# Antibody Fv substitutions against ribosome-binding factor A

The target was ribosome-binding factor A from *Escherichia coli*: MAKEFGRPQRVAQEMQKEIALILQREIKDPRLGMMTTVSGVEMSRDLAYAKVYVTFLNDKDEDAVKAGIKALQEASGFIRSLLGKAMRLRIVPELTFFYDNSLVEGMRMSNLVTSVVKHDEERRVNPDDSKED

The starting Fv, numbered sequentially along each chain, was: VH: QVQLVQSGAEVKKPGSSVKVSCKASGGSISDTTTSWVRQAPGQGLEYLGWIFPDDGFTKYNEKFKGRVTITADKSTSTAYMELSSLRSEDTAVYYCARRTGTVEVDENRFAYWGQGTMVTVSS VL: DVVMTQSPLSLPVTLGQPASISCRSSNSYLGSFIGLYLYWFQQRPGQSPRRLIYKASNLSSGVPDRFSGSGSGTDFTLKISRVEAEDVGVYYCMQSFQSPYTFGQGTKLEIK

All structures and binding outcomes here were computed, and none was measured.

## Heavy F52V/F57W

Heavy Phe52 lay against target Ser44, Asp46 and Tyr49, and heavy Phe57 against Tyr49, Lys51, Thr96 and Phe98. Predicted binding was about unchanged, so the start remained the running best. Trp57 spread across target Glu42 to Ser44 and Tyr49 to Lys51, while Val52 kept only Tyr49. A gain from the larger ring may have offset a loss at 52.

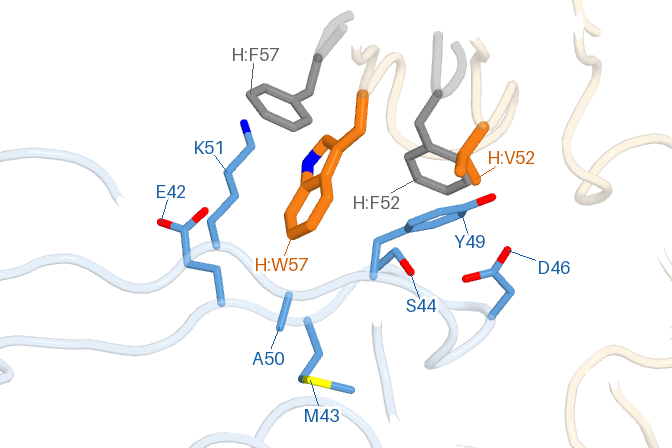
Heavy F52V/F57W near target Ser44, Tyr49 and Lys51, with old side chains gray, new ones orange and target residues blue. Only one of the repeated predictions is pictured each time, with dashes for its possible hydrogen bonds; the text counts only contacts that most of the models share.

## Heavy D55V/K59I/V103W

Heavy Asp55 hydrogen-bonded to target Tyr49, and heavy Val103 grazed Asp46. Heavy Lys59 formed a salt bridge with target Glu94 and hydrogen bonds to Thr96 and the Leu95 backbone. The modelled interaction got far weaker, and the mutant was dropped. It could not be placed reliably, so lost polar bonds and tryptophan crowding were only possible causes.

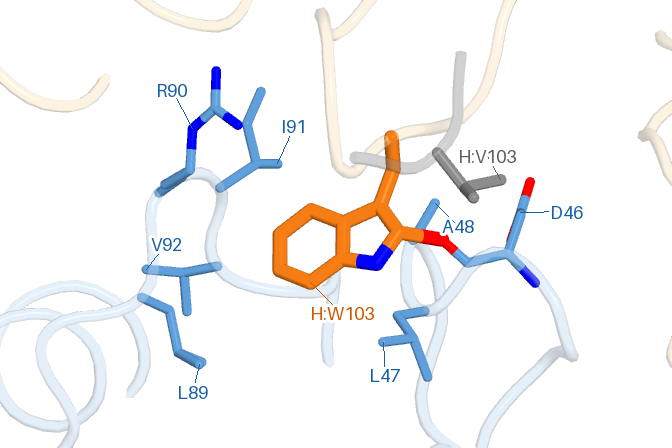
Heavy V103W with target Asp46 to Ala48 and Leu89 to Val92.

## Heavy K59H/E104Y and light F97H

Heavy Lys59 and Glu104 paired with target Glu94 and Arg7, respectively, while light Phe97 rested on the target helix at Gly77, Arg80 and Ser81. Predicted binding was probably weaker, and the start was retained. In a shifted pose, Tyr104 and His97 hydrogen-bonded to their predecessors' partners, but His59 only touched target Tyr49. The new bonds may not have repaid the lost salt bridges.

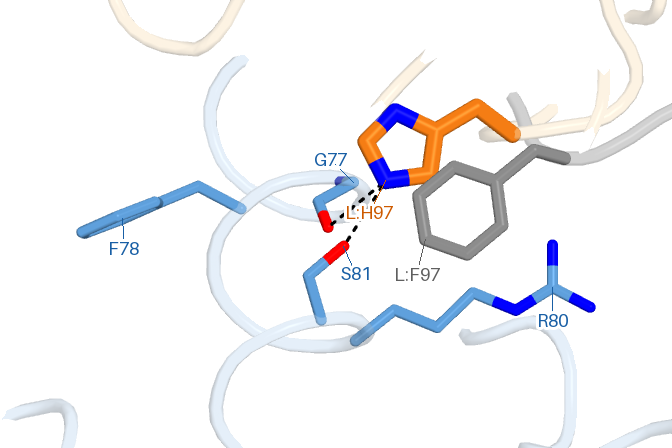
Light F97H beside target Gly77, Phe78, Arg80 and Ser81.

## Heavy F52L/V103D/E104V

In the heavy chain, Phe52 covered target Ser44, Asp46 and Tyr49, Val103 brushed Asp46, and Glu104 paired with Arg7. This mutant was predicted to bind more weakly and was set aside. The Fv shifted, Leu52 kept only Ser44, and Val104 lost Arg7. These losses apparently outweighed a new salt bridge from Asp103 to target Arg45, which also lost its pairing with heavy Asp54.

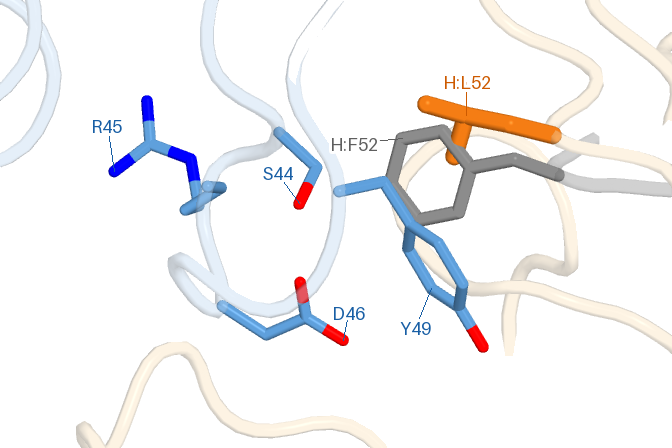
Heavy F52L beside target Ser44, Arg45, Asp46 and Tyr49.

## Heavy D54E/F57W/V105P

Heavy Asp54 formed a salt bridge with target Arg45, heavy Phe57 lay on the strands around Tyr49 and Thr96, and heavy Val105 had no consistent partner. The modelled interaction got stronger, making this the running best. Glu54 kept the bridge and also packed against Arg45, Trp57 again covered the patch around Tyr49, and Pro105 met target Ala48. Heavy Thr33 replaced heavy Asp55 as the hydrogen-bond partner of Tyr49. Broader packing plausibly helped, though no substitution was tested alone.

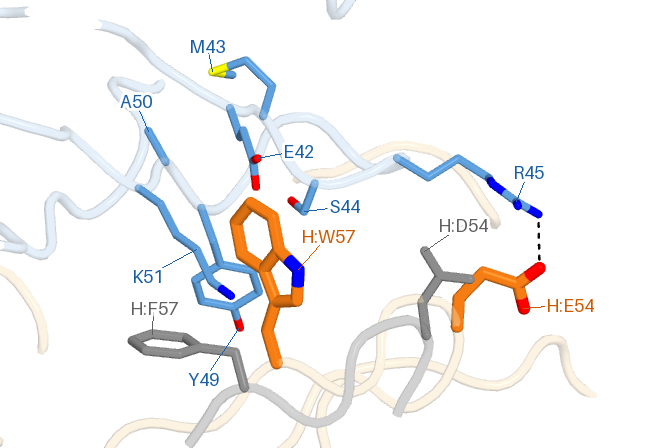
Heavy D54E/F57W with target Glu42 to Arg45 and Tyr49 to Lys51.

## Heavy F52V and light L36Y

Heavy Phe52 still spanned target Ser44, Asp46 and Tyr49, whereas light Leu36 hardly reached target Arg90. The modelled interaction probably got weaker, and the running best stood. Tyr36 settled against target Arg90 and Ile91, but Val52 again held only Tyr49. Valine seemed too small to cover both loop and strand.

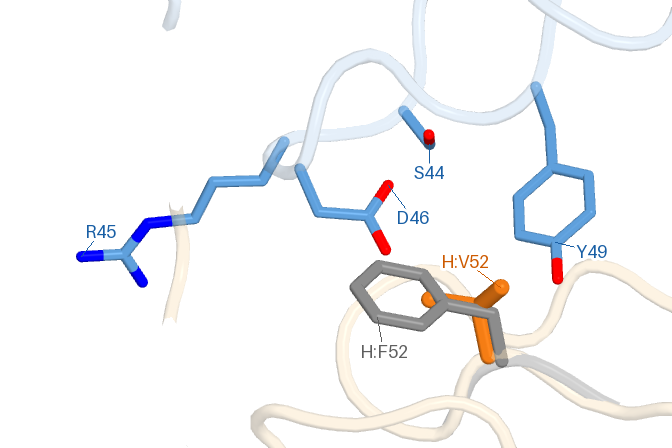
Heavy F52V beside target Ser44, Arg45, Asp46 and Tyr49.

## Light F33Y/L36Y

Light Phe33 touched target Ser81 and Lys85, and light Leu36 skimmed Arg90. The mutant was predicted to bind about as tightly as the running best and was not adopted. Tyr33 hydrogen-bonded to the target backbone at Gly84, Lys85 and Leu89, and Tyr36 contacted Arg90 and Ile91. These added contacts did not explain the level result.

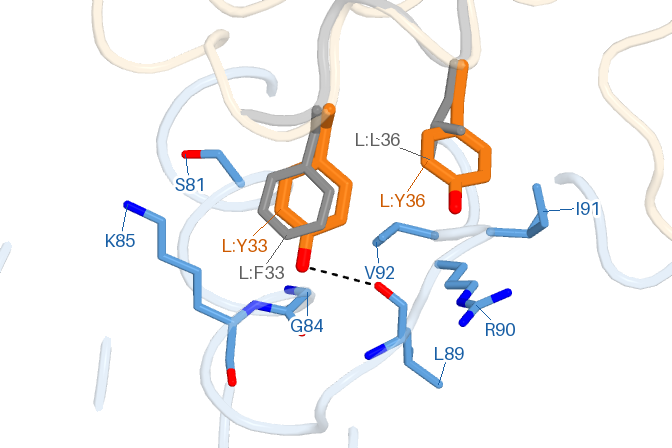
Light F33Y/L36Y near target Gly84, Lys85 and Leu89 to Val92, with the old binder superposed on the new pose.

## Heavy F52K/E54F and light Y29V

Heavy Phe52 sat on target Ser44, Asp46 and Tyr49, heavy Glu54 paired with Arg45, and light Tyr29 leaned on Phe78. Far weaker predicted binding ruled this mutant out. No dependable pose emerged, but removing aromatic packing and a salt bridge while adding positive charge near Arg45 could account for the decline.

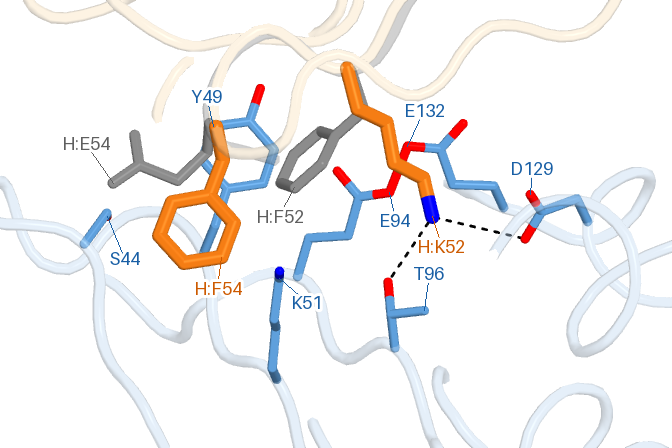
Heavy F52K/E54F with target Ser44, Tyr49, Lys51 and Glu94, the old binder overlaid on the new pose.

## Heavy E54W/D55S and light F33N

Heavy Glu54 and Asp55 held the side chain and backbone of target Arg45, respectively, and light Phe33 contacted Ser81 and Lys85. The mutant was predicted to bind far more weakly and was discarded. Its placement was too uncertain to read contacts. Losing the acids beside Arg45, or the ring on the helix, may have been responsible.

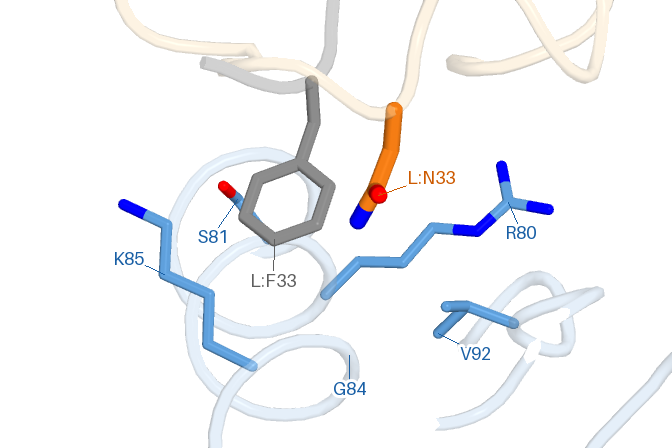
Light F33N with target Arg80, Ser81, Gly84, Lys85 and Val92.

## Heavy K59V and light Y29G/S32Q

Heavy Lys59 bonded to target Glu94, Leu95 and Thr96, light Tyr29 packed against Phe78, and light Ser32 grazed Lys85. The modelled interaction got much weaker, leaving the running best in place. Val59 and Gly29 scarcely reached the target, and Gln32 stayed as marginal as the serine. Loss of the lysine's bonds and the tyrosine's packing was the likely cause.

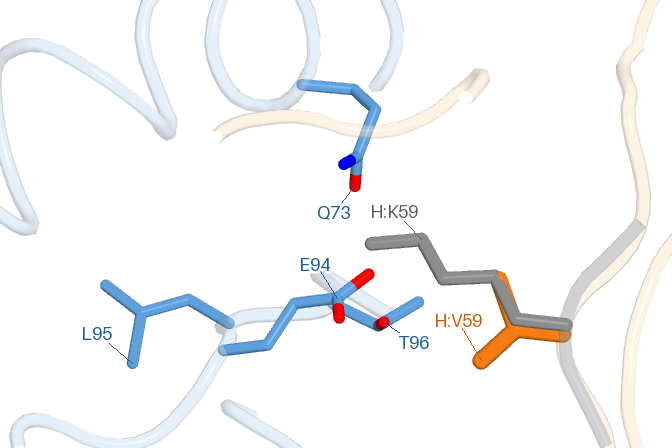
Heavy K59V with target Gln73, Glu94, Leu95 and Thr96.

## Heavy E54D/K59Y and light Q98T

Heavy Glu54 paired with target Arg45, heavy Lys59 held the Glu94 strand, and light Gln98 hydrogen-bonded to the backbone of target Glu74 and Gly77. Binding was predicted to weaken, so none of these was kept. Asp54 preserved the salt bridge, but Tyr59 found no stable partner and Thr98 made only glancing contacts. As with the other Lys59 replacements, the missing amine was a plausible contributor.

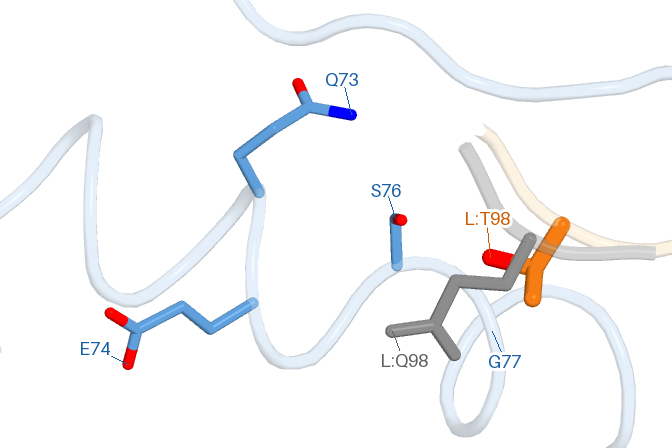
Light Q98T beside target Gln73, Glu74, Ser76 and Gly77.

## Heavy D55Y and light F33Y/L36Y

Heavy Asp55 bonded to the target Arg45 backbone, light Phe33 touched Ser81 and Lys85, and light Leu36 brushed Arg90. This mutant was predicted to bind slightly more tightly and became the running best. Tyr55 kept the backbone bond and added packing against target Ser44. Tyr33 bonded to the backbone of target Gly84 and Lys85, and Tyr36 met Ile91. Since the light pair alone had been neutral, Tyr55 may have supplied a small increment.

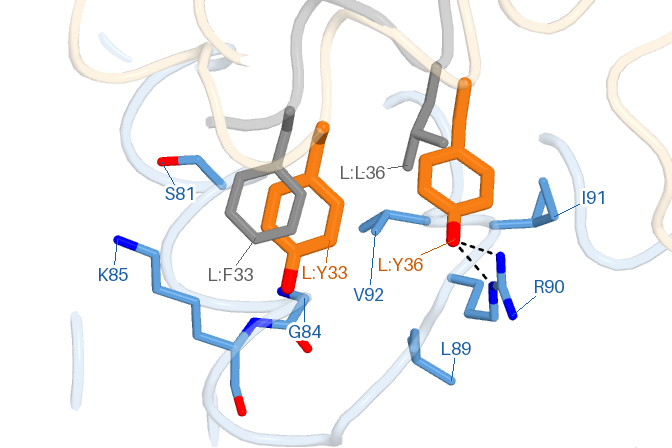
Light F33Y/L36Y with target Ser81, Gly84, Lys85 and Leu89 to Val92.

## Heavy Y55D/A111D and light Y36L

Heavy Tyr55 contacted target Ser44 and Arg45, light Tyr36 touched Ile91, and heavy Ala111 had no regular partner. The modelled interaction held roughly steady, and the running best was kept. Asp55 retained the Arg45 backbone bond, Leu36 only skimmed Arg90, and Asp111 made no lasting contact. Any benefit from these two tyrosines therefore appeared small.

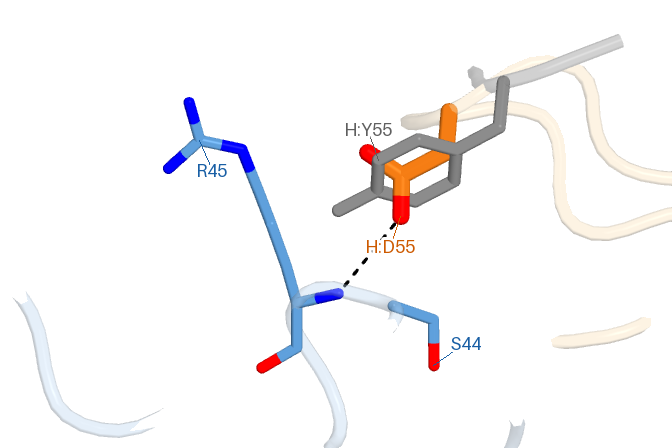
Heavy Y55D beside target Ser44 and Arg45.

## Heavy R99N and light L30A

Heavy Arg99 formed a salt bridge with target Asp46, and light Leu30 rested on Gly77. The mutant was predicted to bind more tightly and was carried forward. Asn99 had no steady partner and Ala30 merely grazed target Ser81, so their own contacts did not explain the gain. Elsewhere, light Tyr33 gained packing against target Arg90, and heavy Arg109 no longer sat close to target Arg80. Reduced repulsion may have helped, but neither substitution could be credited separately.

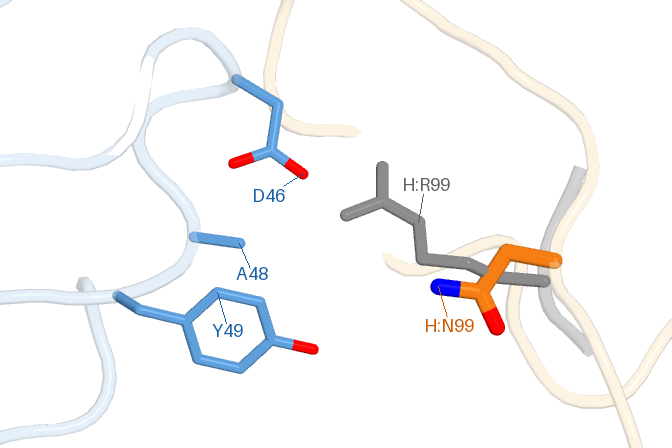
Heavy R99N with target Asp46, Ala48 and Tyr49.

## Final design

The best design carried heavy D54E/D55Y/F57W/R99N/V105P and light L30A/F33Y/L36Y, and was predicted to bind far more tightly than the start.

Its sequence was: VH: QVQLVQSGAEVKKPGSSVKVSCKASGGSISDTTTSWVRQAPGQGLEYLGWIFPEYGWTKYNEKFKGRVTITADKSTSTAYMELSSLRSEDTAVYYCARNTGTVEPDENRFAYWGQGTMVTVSS VL: DVVMTQSPLSLPVTLGQPASISCRSSNSYAGSYIGYYLYWFQQRPGQSPRRLIYKASNLSSGVPDRFSGSGSGTDFTLKISRVEAEDVGVYYCMQSFQSPYTFGQGTKLEIK

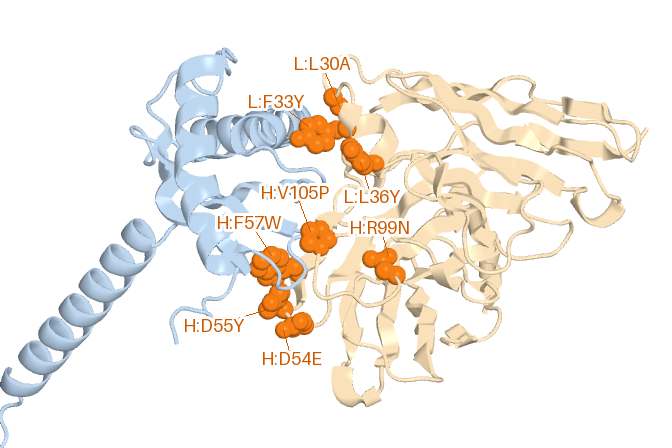
The final complex, with the target pale blue, the binder pale orange and side chains differing from the start as orange spheres.

## What the predictions favored

On the target's strands and Arg45 loop, the predictions favored lysine at heavy 59 for Glu94, Leu95 and Thr96, phenylalanine at heavy 52 and tryptophan at heavy 57 around Tyr49, and an acid at heavy 54 facing Arg45. The best design also had glutamate at heavy 104 for target Arg7 and proline at heavy 105 against Leu47.

Along the target helix and following loop, aromatic side chains carried the modelled interface: light Tyr29 on Phe78, light Tyr37 and Phe97 on Arg80, and light Tyr33 bonding to backbone. Tyrosines at heavy 55 and light 36 seemed optional, and smaller residues at heavy 99 and light 30 were favored as a pair.

Although substitutions always came in combinations, the predictions argued against replacing heavy Lys59, removing the rings at heavy 52 or light 29, and losing the acids at heavy 54 or 104. Extra contacts alone did not guarantee tighter predicted binding.